# An antibody Fv against a DUF1428 protein

The target was a DUF1428 domain-containing protein from Bacillaceae.

Target sequence: MYTTIYIYRVKRENVESFLDINEKASEIYLANGALEDNTYLADDISGDHGCSGLVDLIDIKDNEVVLFGQTVFRNKSHCEAVMKLVNDDEEINKLFNDMTEIIDLSKVVTASFIKAVN

Starting heavy and light variable domains, each numbered sequentially: VH: QVQLQQSGPRLVRPSQTLSLTCAISGDSVSGSKAMWSWIRQSPSRGLEWLGRTVHFPFWFNDYAVSVKSRITVNPDTSRNQFTLQLNSVTPEDTALYYCARSGGLNAKTNHVLDYWGQGTLVTVSS VL: QSALTQPASVSGSPGQSITISCTGTSSDVENLKYVSWYQQHPDKAPKVLLYEDSKRPSGVSSRFSGSKSGNTASLTISGLQAEDQADYHCSSRGSDGYPVFGGGTKLTVL

In silico complex, binder last:
């Protein structure tokens, strides 16, 4: 399993538009072979019982909502193949530009992970 | 500082492919959270944005409608450069071609071209 | 035709102030968004003078200022100098998120 995660900070007035754009992008990823693509609203990110919270690691403004995104692939090669097909989709360029109107994509936190082998 | 150095043929025959290279120093084609564009300039059309490539978190391309069917912009991370290919050229593609960097991945700045290459005059003629 | 309209030429004398206008003329730019201005000397690449309507990059003289009102943006050059003789291009964010350019204005310093 190979996964890419995203942490978004979205102004409250833009959350509905963000979710609409992200849903349309999700359909394109899934149609081109991604195994899963999910977006979650933050519930408890403050940390507790001696653990750090996400609020301790990233700068979150009072008017922002935090969301978590995750796309899942079989492996890294599968991810690369899916992304090549997604980049060729006719609508994806429009969705990318729509997203830049409501968030600064350079401030999105992203990382990729490989399932640990035991 | 960021510098963009262009190279490529200056004469291209009709129906062939125009190919130009932009080498980047002082920044990374994949690591700056910037976009990398090609623009051309002619007396009849002035400045015309053609397309761009960006890494977020994967490579992504965006092309002007007027050339979308003929254009490809390719990044090359091993050489820290990006290329323009324009297929099936005609004399109307004769222009001064520039590569450029745009700042940021947000609507306020991602269309602003803050560093430019030196320009390459490409003539399309028999 | 350009989606942004600029005068083809303007002229002024050393020490004067001049203004170059930029007006949106199509549905893509009927409301100007995040206007930028570029200076281009003969045989040189354009160089950004202003962005986000009026912000100056580091190293650009305070003699260059920008404003926007309604569907028209303006570049003002005060204390005109011989070195200001160049072409000036306005640009705005198009509806598809890519830059659109004006036709350019040739400034002649008399």
């Amino acid at each position: 399993m190979y996964t890419t995660i995203y942490i978004y900070r979205v102004k409250r007035e833009n959350v509905e538009s963000f979710l609409d754009i992200n849903e349309k992008a999700s359909e394109i990823y899934l149609a081109n072979g991604a195994l899963e693509d999910n977006t979650y609203l933050a519930d408890d990110i403050s940390g507790d019982h001696g653990c750090s919270g996400l609020v301790d690691l990233i700068d979150i403004k009072d008017n922002e909502v935090v969301l978590f995104g995750q796309t899942v692939f079989r492996n890294k090669s599968h991810c690369e193949a899916v992304m090549k097909l997604v980049n060729d989709d006719e609508e994806i360029n429009k969705l990318f530009n729509d997203m830049t109107e409501i968030i600064d994509l350079s401030k999105v936190v992203t990382a990729s992970f490989i399932k640990a082998v035991n | 500082q960021v510098q963009l150095q262009q190279s490529g043929p200056r004469l291209v025959r009709p129906s062939q492919t125009l190919s130009l290279t932009c080498a980047i120093s002082g920044d990374s084609v994949s690591g700056s959270k910037a976009m990398w564009s090609w623009i051309r300039q002619s007396p009849s059309r002035g400045l015309e944005w053609l397309g761009r490539t960006v890494h977020f978190p994967f490579w992504f391309n965006d092309y002007a409608v007027s050339v979308k069917s003929r254009i490809t912009v390719n990044p090359d991370t091993s050489r820290n450069q990006f290329t323009l290919q324009l297929n099936s050229v005609t004399p109307e593609d004769t222009a001064l071609y520039y590569c450029a960097r745009s700042g940021g991945l947000n609507a306020k700045t991602n269309h602003v071209l803050d560093y430019w290459g030196q320009g390459t005059l490409v003539t399309v003629s028999s | 035709q350009s989606a942004l309209t600029q005068p083809a030429s303007v002229s002024g004398s050393p020490g004067q102030s001049i203004t170059i206008s930029c007006t949106g003329t199509s549905s893509d730019v009927e409301n100007l968004k995040y206007v930028s201005w570029y200076q281009q000397h003969p045989d040189k690449a354009p160089k950004v003078l202003l962005y986000e309507d009026s912000k100056r990059p580091s190293g650009v003289s305070s003699r260059f200022s920008g404003s926007k009102s309604g569907n028209t943006a303006s570049l003002t050059i005060s204390g005109l100098q011989a070195e200001d003789q160049a072409d000036y291009h306005c640009s705005s964010r198009g509806s598809d998120g890519y830059p659109v350019f004006g036709g350019g204005t040739k400034l002649t310093v008399l």

Nothing here was measured: the structures and the effects on binding were all computed predictions.

## Heavy CDR1 and CDR3 at the rim

Round 1 combined heavy S32R and heavy N110G, and the predicted effect on binding was favorable. Heavy S32, in CDR1, had made no lasting contact, whereas the longer arginine just reached target S106 and T110. In CDR3, heavy N110 had grazed target T100, and the glycine gave that up. Extra reach or a more flexible loop may have helped, but neither change was tested alone. Both were kept in the current lead.

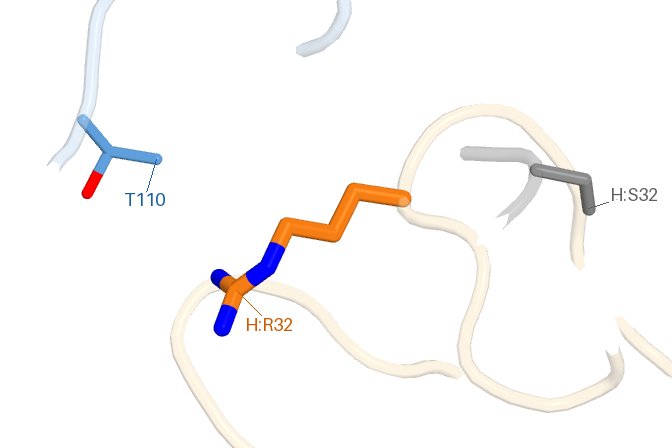
Heavy S32R near target T110, with the old binder laid onto the new pose and, as in every close-up, the old side chain gray, the new one orange and target residues blue. Dashes in these pictures mark polar contacts in a single prediction; only those that persist from model to model count as bonds in the text.

## Heavy CDR2 and light CDR3 along the target helix

Round 2 made heavy F60L in CDR2, and recognition of the target was predicted to improve greatly. The phenylalanine had rested against target N87 and F96; the leucine lay against I92 and F96, two hydrophobic residues about one helical turn apart. Nearby, heavy F56 gained contact with target F96, and heavy R52 moved its hydrogen bond from target N97 to N93. The smaller side chain probably let the loop settle more snugly on the helix. This variant became the current lead.

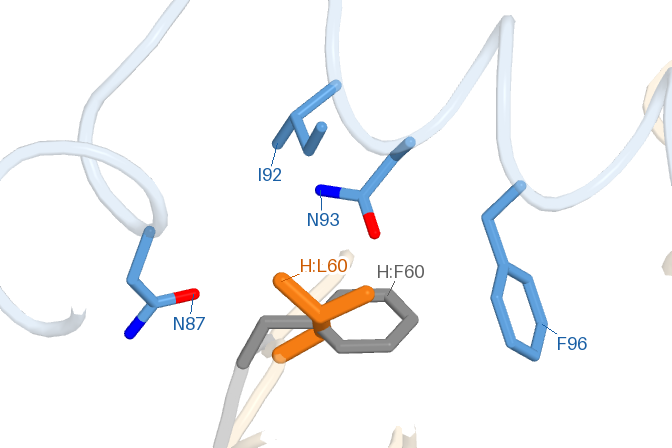
Heavy F60L with target N87, I92, N93 and F96.

In round 3, light Y98N in CDR3 gave an increase in predicted binding. The tyrosine had formed a hydrogen bond with target N97, while the asparagine made no persistent contact. Instead, the backbone of light G97 bonded to target N97, and heavy L105 lost its contact with target F96. Removing the bulky ring may have let the light-chain backbone approach the helix, which would explain how giving up a side-chain bond could pay. The change was carried forward.

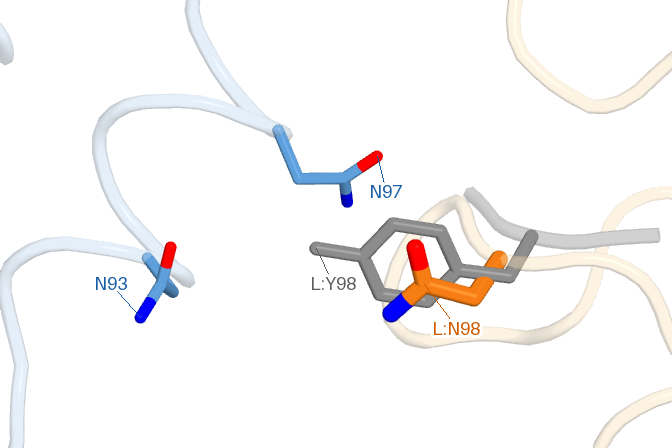
Light Y98N with target N93 and N97.

## Heavy CDR3 against target L105 and S106

With heavy L105S, in round 4, the binder was expected to bind much less tightly than the current lead. This CDR3 leucine had done two jobs: its backbone formed a hydrogen bond with the backbone of target L105, and it packed against target L105 and S106. Serine preserved only the bond. The contact of heavy R52 with target F96 and the bond from light G97 to target N97 also disappeared. Backbone pairing apparently needed the support of a nonpolar side chain, and the leucine stayed.

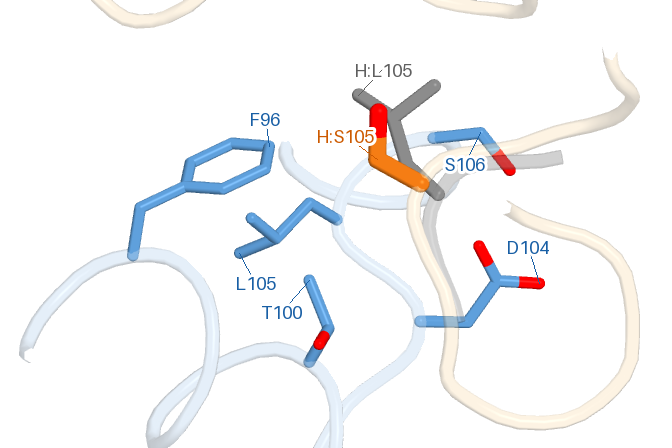
Heavy L105S with target F96, T100, D104, L105 and S106.

The heavy L105K variant of round 5 showed far poorer predicted binding. It could not be placed reliably on the target, so there were no new contacts to compare with the leucine's. Lysine offered more length than serine, but its charge plausibly fitted badly beside the hydrophobic target L105. The change was dropped.

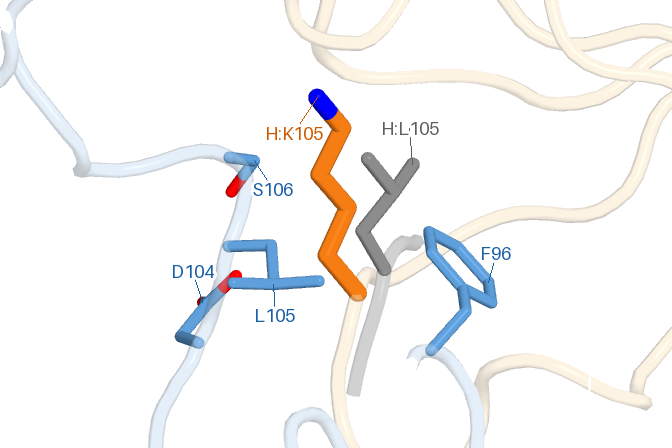
Heavy L105K laid onto the earlier design's pose, with target F96, D104, L105 and S106.

## The tip of heavy CDR2

In round 6, modelled binding by the heavy H55Y variant resembled that of the current lead. Neither histidine nor tyrosine touched the target consistently, which probably explained why one ring could replace the other. Histidine was retained.

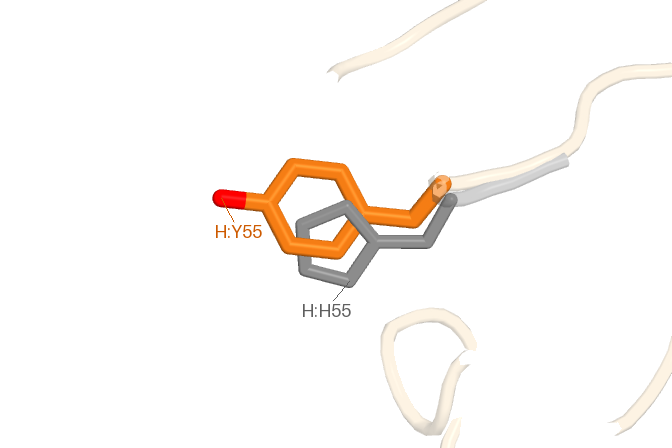
Heavy H55Y, with no target residue near enough to be drawn.

Round 7 paired heavy P57M with heavy F58S, and the computed effect was strongly unfavorable. The proline had touched Y6 on a target strand, and methionine reached both Y6 and Y8. Serine, like the phenylalanine before it, contacted target M83. Farther away, heavy N61 lost its backbone bond to target N87, and light R93 and G97 lost their bonds to target N97. New contacts from light D96 to target N97 and from heavy L105 to target F96 did not compensate. Losing the rigidity of proline, the broad surface of phenylalanine or both could have been responsible. Neither change was kept.

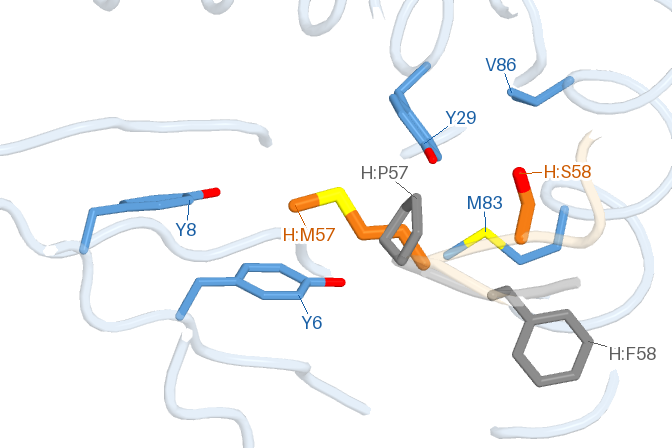
Heavy P57M and F58S with target Y6, Y8, Y29, M83 and V86.

## The CDR3 loops from target N97 to S106

Round 8 introduced heavy L105D, and recognition was predicted to deteriorate sharply. No dependable bound arrangement emerged to show what replaced the leucine's contacts with target L105 and S106. Repulsion from target D104 was conceivable, but serine and lysine had also fared badly here, so lost hydrophobic packing was the simpler inference. The current lead stood.

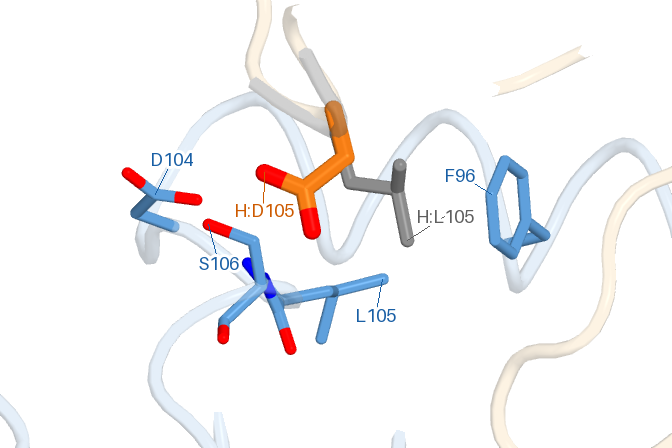
Heavy L105D laid onto the earlier design's pose, with target F96, D104, L105 and S106.

In round 9, heavy A107K made essentially no difference to predicted binding. The alanine had paired its backbone with that of target T100 and leaned on target E101. Lysine did both and added a hydrogen bond to the E101 backbone, while heavy L105 regained contact with target F96. A long side chain thus seemed to be tolerated, although its extra contact brought no evident benefit. Alanine remained.

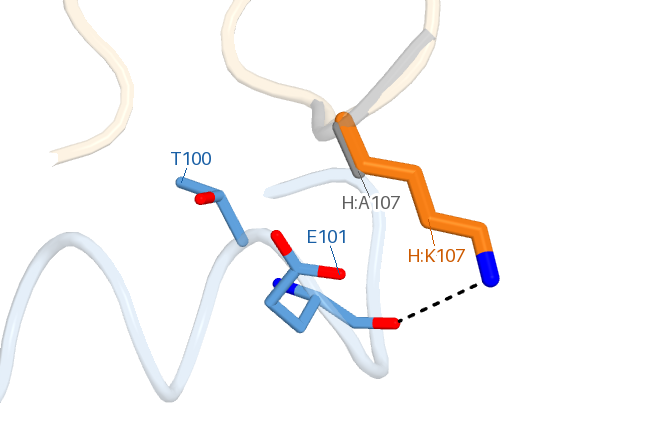
Heavy A107K with target T100 and E101.

With heavy A107R and light G97K together, in round 10, the binder was expected to hold the target far less tightly. The original residues had made backbone bonds to target T100 and N97, respectively, but the variant's placement was too uncertain to follow their fate. The earlier tolerance of lysine at heavy 107 cast some suspicion on the light-chain change, without clearing the bulkier arginine. Both were discarded.

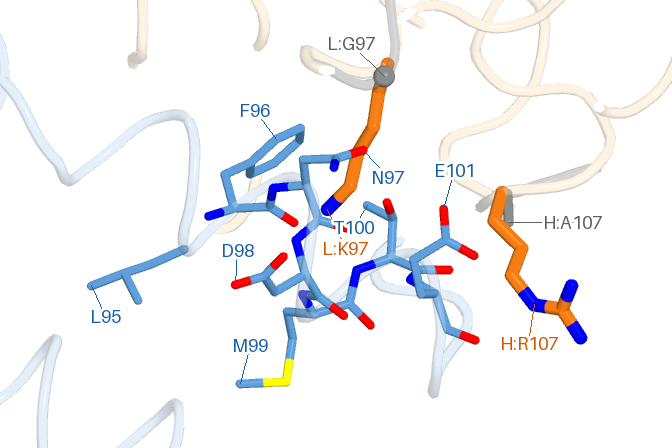
Heavy A107R and light G97K laid onto the earlier design's pose, with target residues L95 through E101.

## Heavy CDR2 around target N87 and F96

The heavy N61S variant of round 11 showed about the same predicted binding as the current lead. Asparagine had bonded through its backbone to target N87 and N93 and also rested against N87. Serine kept both bonds and lost the packing, suggesting that the backbone did the useful work here. The change was not adopted.

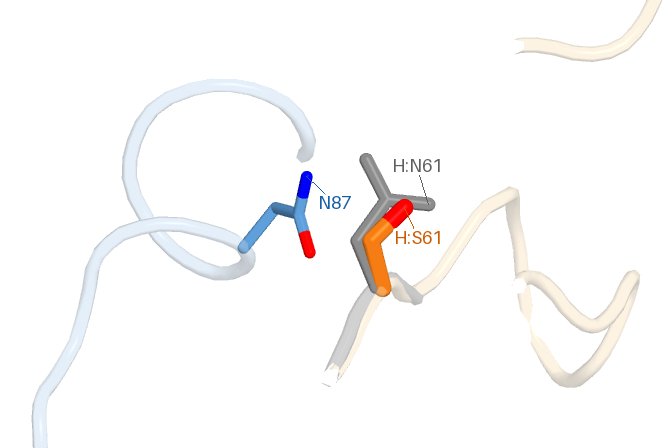
Heavy N61S with target N87.

In round 12, computed binding by the heavy L60I variant trailed that of the current lead. Leucine had spanned target I92 and F96, whereas isoleucine reached only F96, and heavy R52 lost its own contact with that ring. Since the two side chains are isomers, shape was the likely cause: branching next to the backbone seemed to suit the helix less well. Leucine was kept.

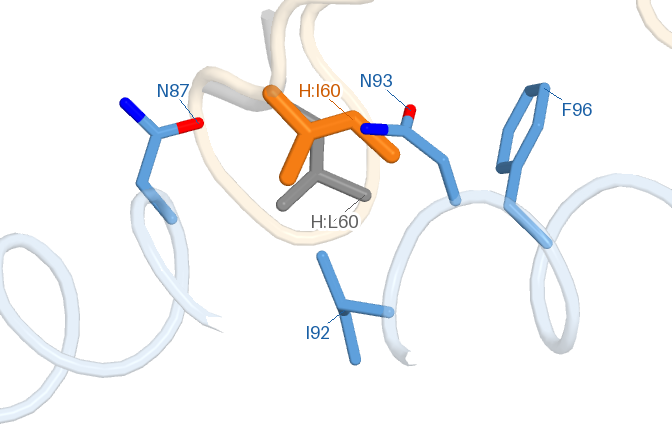
Heavy L60I with target N87, I92, N93 and F96.

Round 13 tried heavy F56M, with a strongly unfavorable predicted effect. Methionine touched the same target residues as phenylalanine, namely F96, L105 and V108. Heavy F58 even gained contact with target Y29, and heavy W59 a backbone bond to target N87. The contacts therefore did not explain the result, though a flat, rigid ring may have filled this hydrophobic patch better than a flexible chain. The phenylalanine stayed.

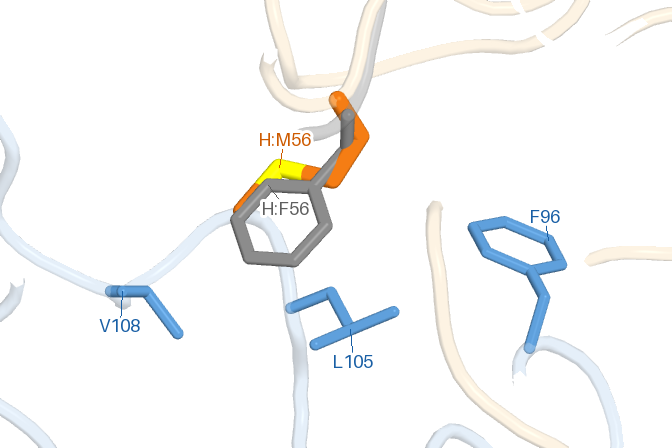
Heavy F56M with target F96, L105 and V108.

## The target helix from F96 to E101

Round 14 combined heavy A107S with light G97K, and recognition was predicted to deteriorate. Serine reproduced the alanine's contacts with target T100 and E101. Lysine lay against target N97 but lacked the glycine's backbone bond to it. Light R93 lost its bonds to target N97 and T100, although light D96 gained a backbone bond to N97, and target F96 exchanged contact with heavy R52 for heavy L105. This pattern suggested a disturbed light CDR3, but light G97K was never tested alone. The pair was set aside.

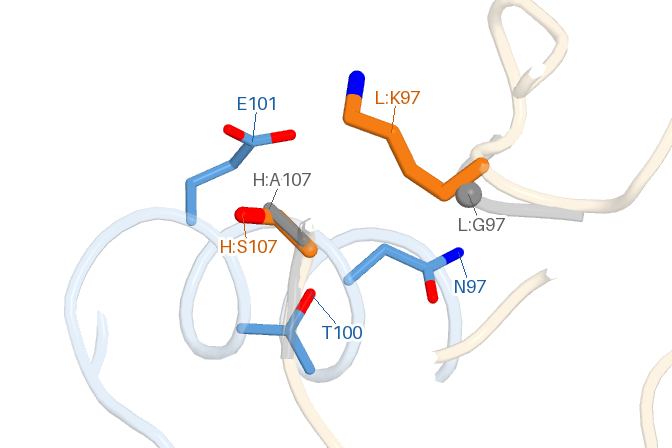
Heavy A107S and light G97K with target N97, T100 and E101.

In round 15, heavy V54L in CDR2 gave a decrease in predicted binding. Both side chains touched target F96, but with leucine present, heavy R52 and F56 no longer did. The larger residue probably crowded its neighbors away from the ring they shared, and valine was retained.

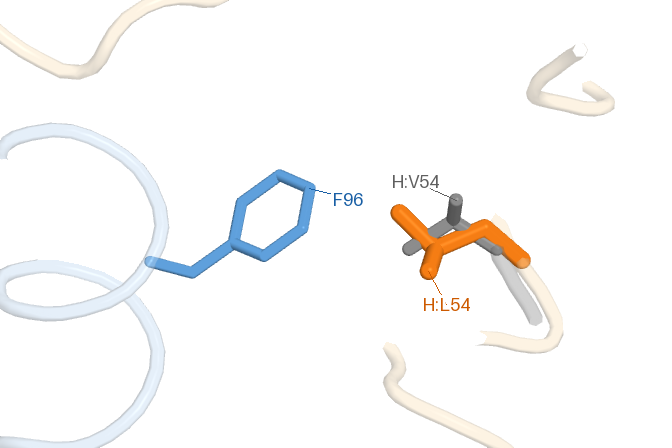
Heavy V54L with target F96.

## The interface as a whole

The best design was the one from round 3, carrying heavy S32R, F60L and N110G with light Y98N. It was predicted to bind far better than the starting design, and its interface was modelled with confidence.

Final sequences: VH: QVQLQQSGPRLVRPSQTLSLTCAISGDSVSGRKAMWSWIRQSPSRGLEWLGRTVHFPFWLNDYAVSVKSRITVNPDTSRNQFTLQLNSVTPEDTALYYCARSGGLNAKTGHVLDYWGQGTLVTVSS VL: QSALTQPASVSGSPGQSITISCTGTSSDVENLKYVSWYQQHPDKAPKVLLYEDSKRPSGVSSRFSGSKSGNTASLTISGLQAEDQADYHCSSRGSDGNPVFGGGTKLTVL

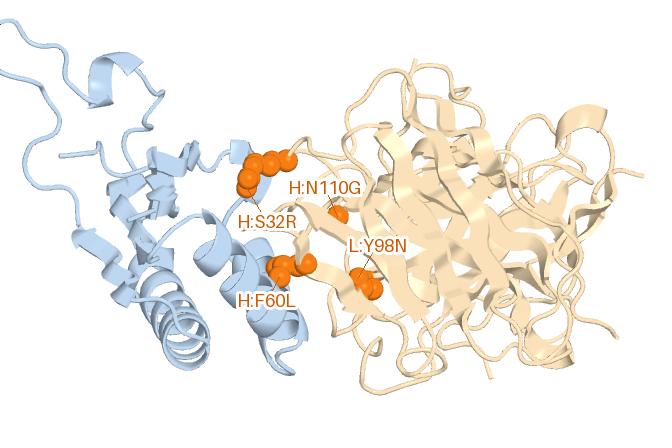
The whole final complex, with the target pale blue, the binder pale orange and side chains that differ from the start as orange spheres.

The predictions favored a closely fitted hydrophobic cluster around target F96: a small valine at heavy 54, an aromatic ring at heavy 56 that also reached target L105 and V108, and leucine at heavy 60 extending to target I92. They also favored a nonpolar leucine at heavy 105, against target L105 and S106.

Around this core, the preferred design made backbone hydrogen bonds from heavy 61 to target N87 and N93, from heavy 107 to target T100, and from light 95 and 97 to target N97. Light K33 and R93 supplied positive charge for salt bridges with target E101, and asparagine was preferred to tyrosine at light 98. Heavy 55, 61 and 107 each tolerated a single change without gaining from it.

The predictions argued against polar or charged residues at heavy 105, and against even conservative hydrophobic replacements in the cluster around target F96. On the weaker evidence of paired changes, they also favored leaving heavy P57, heavy F58 and light G97 in place.